Designing a minibinder against TrmO

The target is the tRNA (N6-threonylcarbamoyladenosine(37)-N6)-methyltransferase TrmO.

Target sequence: MELKEIGKINVEGEEMFLQINKEYIRGIQGLGDFSHIDVLWWFDKCDNNESRRVIEVKKPYKKAPERLGIFSTRSPERPNPIALSITEITHIDYDNGRIYITYIDAMNNSSIVDIKPYTPSIERVEKPNVPKWCSHWPVSYEKAGDFDWENEFLF

Starting binder: MSRRSSSSFSFFESEKGRRLYKRIVKSIGDSESFREIERRFRELAEESGFSEEEVEEGIFALRAYYFYRRRGIHPDEYSLWVFRKYLS

The two are predicted to dock like this:
Amino acid sequence: MELKEIGKINVEGEEMFLQINKEYIRGIQGLGDFSHIDVLWWFDKCDNNESRRVIEVKKPYKKAPERLGIFSTRSPERPNPIALSITEITHIDYDNGRIYITYIDAMNNSSIVDIKPYTPSIERVEKPNVPKWCSHWPVSYEKAGDFDWENEFLF
Amino acid sequence: MSRRSSSSFSFFESEKGRRLYKRIVKSIGDSESFREIERRFRELAEESGFSEEEVEEGIFALRAYYFYRRRGIHPDEYSLWVFRKYLS
Repeated sequence: MELKEIGKINVEGEEMFLQINKEYIRGIQGLGDFSHIDVLWWFDKCDNNESRRVIEVKKPYKKAPERLGIFSTRSPERPNPIALSITEITHIDYDNGRIYITYIDAMNNSSIVDIKPYTPSIERVEKPNVPKWCSHWPVSYEKAGDFDWENEFLF
Repeated sequence: MSRRSSSSFSFFESEKGRRLYKRIVKSIGDSESFREIERRFRELAEESGFSEEEVEEGIFALRAYYFYRRRGIHPDEYSLWVFRKYLS
């Protein structure tokens, strides 16, 4: 199985954009009509043997069980260090293949694996069931910034 | 013998790096822009002998903290992991 880098995440100060590689720029046609996109990108600092061997974590959240399997978390230390981020497009420079966005939790120059439009029909589950240890988490992306994540992750 | 991956967040592996990060976070002014915070951090980190890669690691964490606390934007997978692993 082989992945192709389609671009790089650019973060400079507070400005953020996705730079699409020249050979893939035509692939963003029509993307600007969506407000939100999914970005799959690479956790470069976790692309090493030690991090990629992690399959269990100890109590990653305040109310979590003492151990969780890695796939029940969003930790970057995992077999394939793939990030999945939702972000909002502010505008697209089609000539230069740049997708300007509001925020992505990435280091500058992180590799982009793929981009998909956010579509409610397949991504929004109105009444999901979650374990009790995260049932108090915010119910939407827009509300998550007001939650006390510092206390929840014990940082 | 303790061996750490050279591809981890080396800035935060050091006590000096963690202390510098915490010093900057505690000194953030109410009206201070991220550009000003970044400039202060970069100067101090370079004076302390951190590599450019290590400086960028610190700036990543500072940016995530700033957006979370000053802009109300959810810290996500990477920054939450950094905060928990190194700063808890």

All structures and binding effects described here are computed predictions, not results measured in a lab.

1. The first step mutates the binder's phenylalanine 60 to leucine and aspartate 76 to lysine. In silico, affinity declines relative to the starting design, which remains the running best. In helix 3, Phe60 lies against the target's Asp105, Ala106 and Met107, and the smaller leucine no longer reaches Asp105. In the following loop, Lys76 picks up the target's Tyr103 but gives up a backbone hydrogen bond to Asp105. Either loss could be responsible.

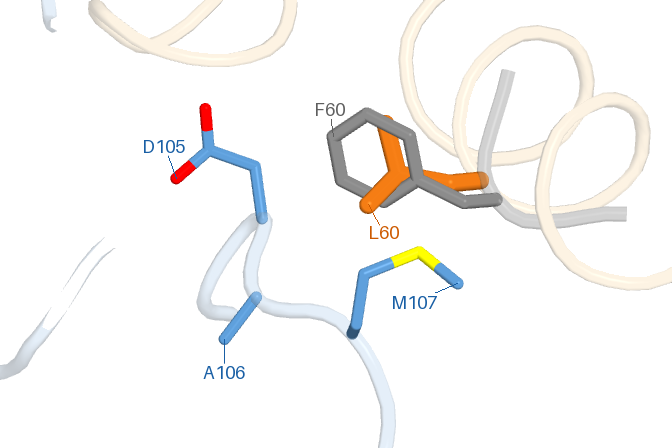
Phenylalanine 60 to leucine near Asp105, Ala106 and Met107, with the old side chain in gray, the new one in orange and target residues in blue. In every panel, a dashed line is a polar contact in that particular model; the text follows the consensus of the predictions, so the two can differ.

2. Arginine 63 goes to phenylalanine and tyrosine 68 to valine, both in helix 3. Predicted binding deteriorates sharply, and the pair is dropped. Arg63 had touched the target's Val11 and hydrogen-bonded to the Gly13 backbone, while Tyr68 had rested on Trp149 and bonded to the backbone there and at Phe147. Neither new side chain can make such bonds, a plausible cause, though the variant cannot be placed on the target reliably enough to tell.

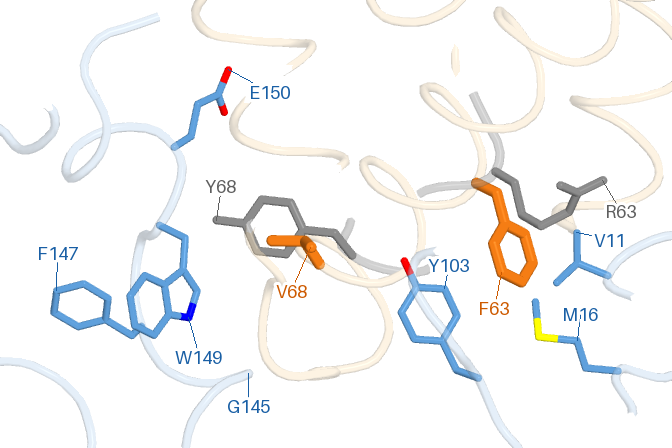
Arginine 63 to phenylalanine and tyrosine 68 to valine, with the target's Val11, Met16, Phe147 and Trp149.

3. Next come phenylalanine 67 to arginine, histidine 74 to tyrosine and serine 79 to arginine. The set is predicted to fall far short of the running best and is discarded. Phe67 in helix 3 had covered the target's Glu14, Met16 and Tyr103, the loop residue His74 had met Ala144 and Trp149, and Ser79 in helix 4 had hydrogen-bonded to Asp105. Long, charged arginines may fit these sites poorly, but no dependable model of the complex emerges.

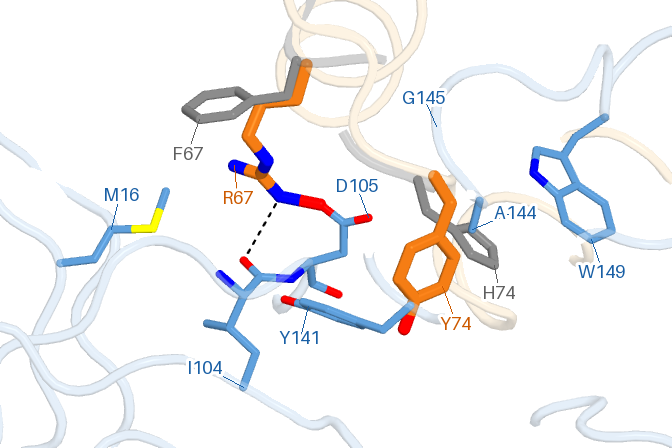
Histidine 74 to tyrosine and phenylalanine 67 to arginine, with the target's Met16, Ala144 and Trp149.

4. Changing arginine 71 to tyrosine, glycine 72 to serine and glutamate 77 to phenylalanine appears to improve modelled binding, and this becomes the running best. In helix 4, the binder's Glu77 had formed a salt bridge with the target's Arg74. Phe77 still lies against that arginine and also reaches Trp137 and Phe153, so the site may prefer a ring to a charge. At the end of helix 3, Tyr71 gives up a salt bridge to the target's Glu14, and Ser72 in the loop only grazes Gly145 and Asp146. The new aromatic packing is the likeliest explanation, though it is not tested alone.

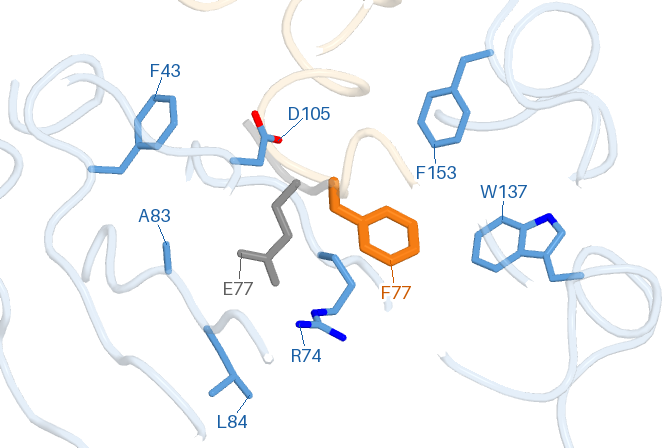
Glutamate 77 to phenylalanine, with the target's Phe43, Arg74, Trp137 and Phe153.

5. Arginine 63 and leucine 80 both become lysine. Computed affinity drops far below the running best, so neither mutation is kept. Lys63 retains the target's Val11 and adds contact with Met16 and a bond to the Val11 backbone. In helix 4, Leu80 had nestled among the target's Trp149, Phe153 and Phe155. Lysine loses Phe155, as does the binder's nearby Phe83, and a charge amid these rings is probably the costlier change.

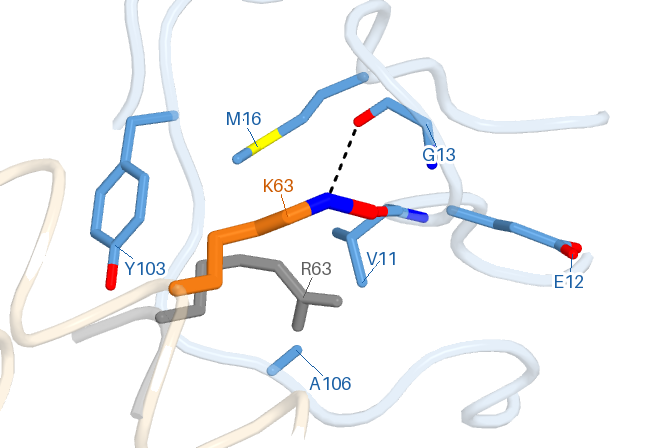
Arginine 63 to lysine, with the target's Val11, Gly13 and Met16.

6. This step turns arginine 69 and tryptophan 81 into asparagines. Binding is predicted to deteriorate heavily, and the running best stands. Arg69 in helix 3 had a salt bridge to the target's Glu150, whereas Asn69 makes no lasting contact. Trp81 in helix 4 had spread across the target's Phe43, Cys46, Pro76 and Glu77, hydrogen-bonding to the last, and Asn81 holds only Pro76. Asparagine seems too short for either job.

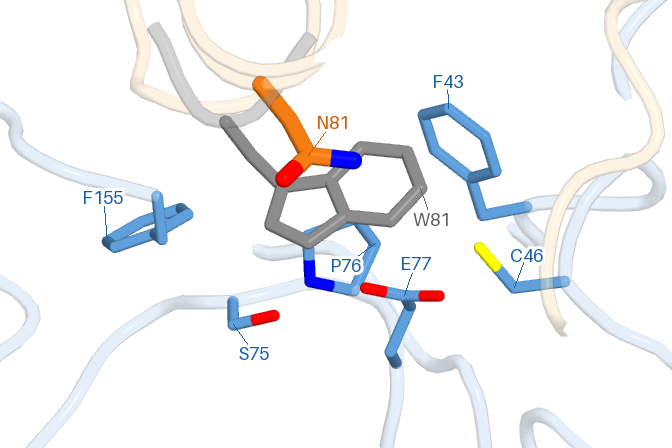
Tryptophan 81 to asparagine, with the target's Phe43, Cys46, Pro76 and Glu77.

7. In helix 4, phenylalanine 77 goes to isoleucine and phenylalanine 83 to valine. The modelled variant underperforms the running best by a wide margin and is set aside. Ile77 keeps the target's Arg74 and Phe153 but misses Trp137, and Val83 lets go of Phe155. Both replacements are hydrophobic, which suggests that size and shape matter here too.

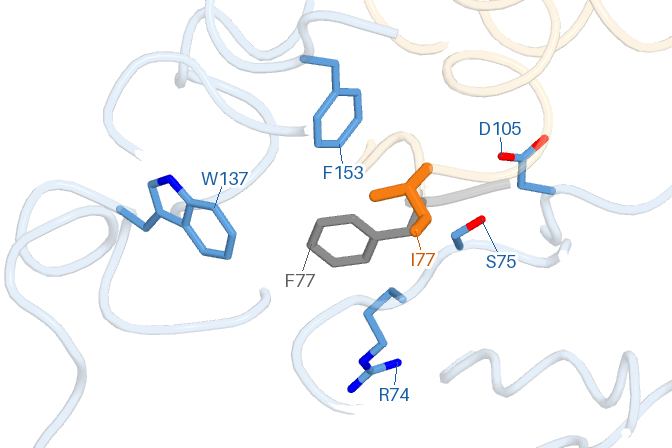
Phenylalanine 77 to isoleucine, with the target's Arg74, Trp137 and Phe153.

8. Mutating phenylalanine 77 to leucine and phenylalanine 83 to tyrosine appears to impair predicted binding severely, so both phenylalanines stay. Like isoleucine, Leu77 falls short of the target's Trp137. Tyr83 leaves Phe155 for Glu150, where its hydroxyl can hydrogen-bond. Both this step and the previous one lose the Trp137 contact and loosen the hold on Phe155, so they cannot tell us which matters more.

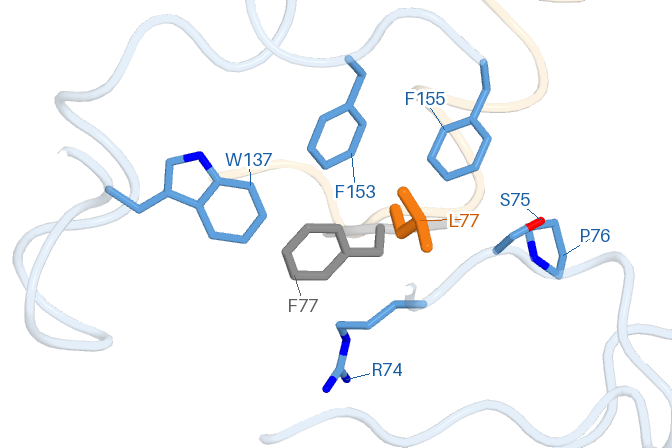
Phenylalanine 77 to leucine, with the target's Arg74, Trp137 and Phe153.

9. In the loop before helix 4, histidine 74 becomes phenylalanine and aspartate 76 becomes glycine. In silico, affinity improves, giving a new running best. Phe74 meets the same target residues as histidine, Ala144 and Trp149, with a less polar ring that may suit them better. Asp76 had hydrogen-bonded to the target's Ser85 but sat close to the like-charged Asp105. Glycine gives up the bond, removes the repulsion and hardly meets Asp105 at all. Lysine also removed that negative charge in step 1, with no net gain alongside Leu60, so small size or flexibility may count too. The credit belongs to the pair.

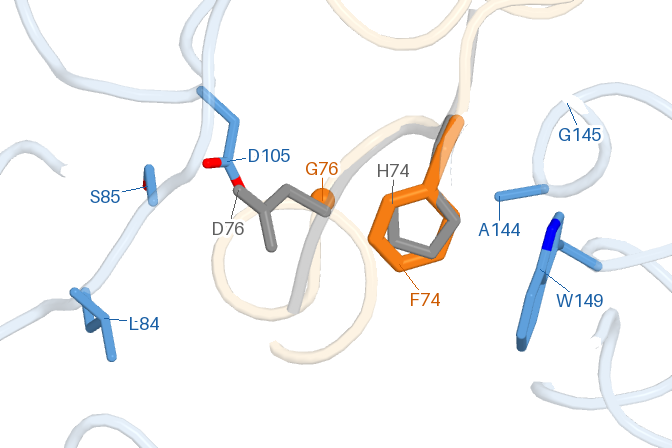
Histidine 74 to phenylalanine and aspartate 76 to glycine, with the target's Ser85, Asp105, Ala144 and Trp149.

10. Serine 48 goes to lysine, arginine 84 to glutamine and serine 88 to asparagine. Predicted binding is essentially unchanged, and the running best stays. Position 48 in helix 2 has no stable target contact either way. In helix 4, Gln84 loses arginine's bond to the target's Lys59 backbone and its packing against Pro60, but keeps the Pro60 backbone bond and the Phe153 contact. At the binder's tip, Asn88 touches Leu154 just as serine did.

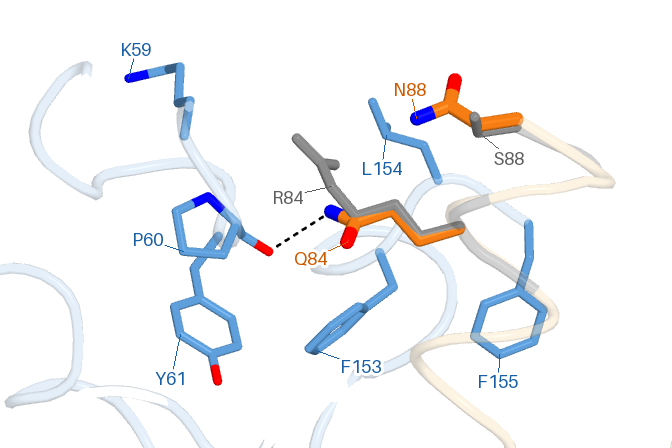
Arginine 84 to glutamine and serine 88 to asparagine, with the target's Lys59, Pro60, Phe153 and Leu154.

11. The mutations here are phenylalanine 34 to leucine, isoleucine 73 to histidine and serine 79 to arginine. The set is computed to trail the running best by a long way and is dropped. In helix 2, Leu34 loses phenylalanine's contact with the target's Gly13 and Glu14, while His73 in the loop stays on Tyr103. Arg79 gains a salt bridge to Glu150 but abandons the backbone hydrogen bond to Asp105. Arg79 also featured in step 3, hinting that a bulky residue here unseats the start of helix 4, though it had company both times.

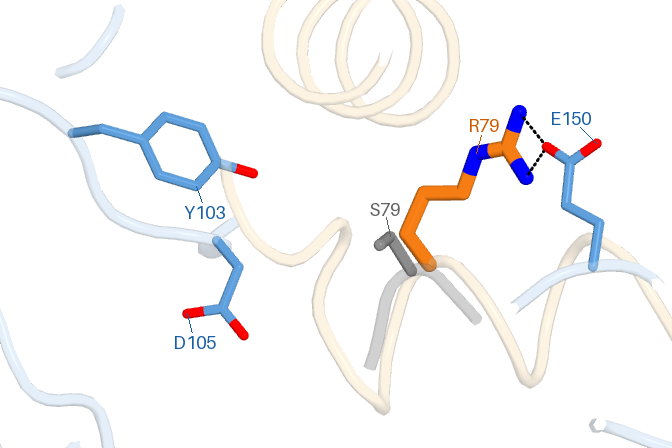
Serine 79 to arginine, with the target's Tyr103, Asp105 and Glu150.

12. Changing phenylalanine 83 to leucine and arginine 84 to glutamine appears to have little effect on modelled binding, and neither is carried forward. Leu83 still reaches the target's Phe155, which valine and tyrosine did not, so a nonpolar side chain of sufficient length may be all this position needs. Gln84 again loses Lys59, bonding to the backbone of Pro60 and Phe153.

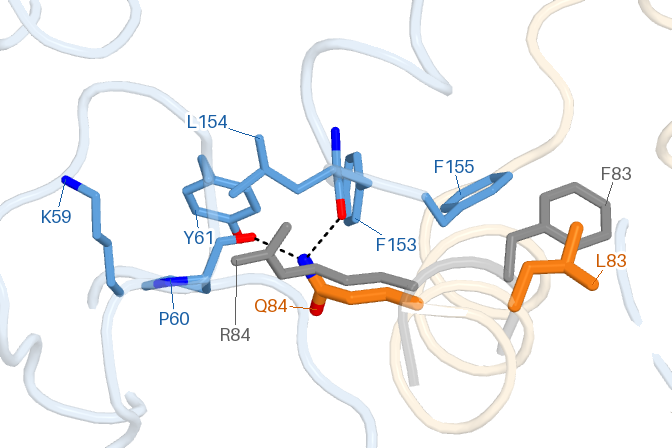
Arginine 84 to glutamine and phenylalanine 83 to leucine, with the target's Lys59, Pro60, Phe153 and Phe155.

13. Serine 8 becomes proline, arginine 84 glutamine and leucine 87 phenylalanine. In silico, affinity is on par with the running best, which is retained. In the binder's opening loop, Pro8 preserves the backbone hydrogen bond to the target's Lys45 and adds packing against Lys45 and Cys46. At the end of helix 4, Phe87 only brushes Leu154, much as leucine did. Gln84 once more holds Pro60 and Phe153, suggesting that arginine's charge is dispensable here.

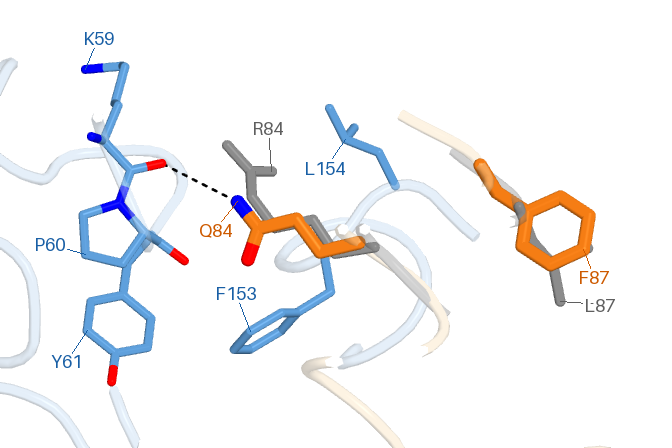
Arginine 84 to glutamine and leucine 87 to phenylalanine, with the target's Pro60, Phe153 and Leu154.

14. Serine 8 to proline is now paired with arginine 19 to glutamate. Predicted binding stays about level, so the running best is unchanged. Position 19 in helix 1 makes no sustained target contact with either charge. Pro8 again adds packing on the target's Lys45 and Cys46 with no evident benefit, and the binder's Lys85 loses its salt bridge to the target's Glu77 with no evident cost.

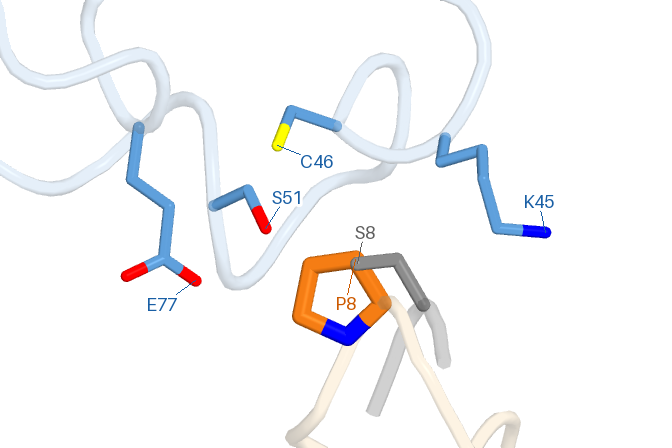
Serine 8 to proline, with the target's Lys45 and Cys46.

15. Leucine 44 goes to alanine, glycine 76 to aspartate and phenylalanine 77 to glutamate. The variant is predicted to underperform the running best and is not kept. Position 44 in helix 2 stays clear of the target, and the other mutations restore starting residues. Asp76 again sits against the target's Asp105, while the binder's Glu77 regains its salt bridge with the target's Arg74 but loses Trp137 and Phe153. This fits the readings of steps 4 and 9, although Ala44 could also affect the binder's own fold.

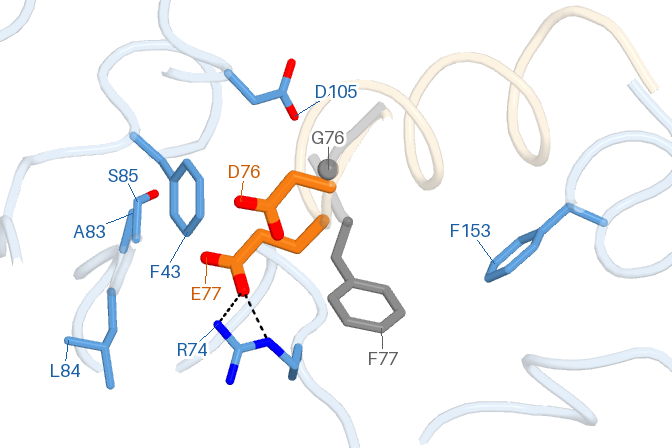
Phenylalanine 77 to glutamate and glycine 76 to aspartate, with the target's Phe43, Arg74, Asp105 and Phe153.

The best design overall comes from step 9 and carries Tyr71, Ser72, Phe74, Gly76 and Phe77. It is predicted to bind far better than the starting design, and its interface is modelled with confidence.

Final binder: MSRRSSSSFSFFESEKGRRLYKRIVKSIGDSESFREIERRFRELAEESGFSEEEVEEGIFALRAYYFYRRYSIFPGFYSLWVFRKYLS

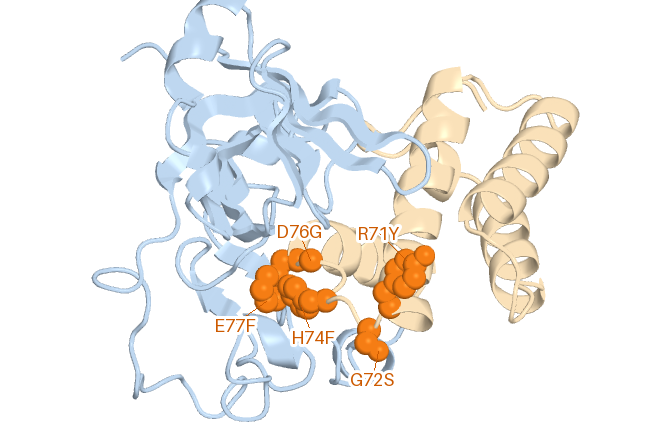
The final complex, with the target in pale blue, the binder in pale orange and the side chains that differ from the start as orange spheres.

What does TrmO want from a binder? Every step combined mutations, so preferences at single positions are inferences. The predictions favor nonpolar contact with the target's aromatic residues, delivered by helix 4 and the loop before it. That means phenylalanine at binder position 77 against the target's Arg74, Trp137 and Phe153, phenylalanine at 74 against Trp149, leucine at 80 among Trp149, Phe153 and Phe155, and phenylalanine or leucine at 83 against Phe155. They also favor a broad tryptophan at 81, over the target's Pro76 and Glu77.

Near the target's Asp105, the models prefer small residues: glycine at 76 and serine at 79, with the binder's backbone from 77 to 79 supplying hydrogen bonds. In helix 3, they favor keeping the rings of Phe60, Phe67 and Tyr68, along with Arg63 for the target's Gly13 backbone and Arg69 for Glu150. Positions 8, 19, 48, 84, 87 and 88 seem tolerant of the replacements tried.

The predictions argue against charge at 76, 77 or 80, arginine at 79, and shrinking the side chains at 77 or 81. On this surface, the designs that gain a salt bridge while losing aromatic packing or backbone hydrogen bonds are predicted to bind less well.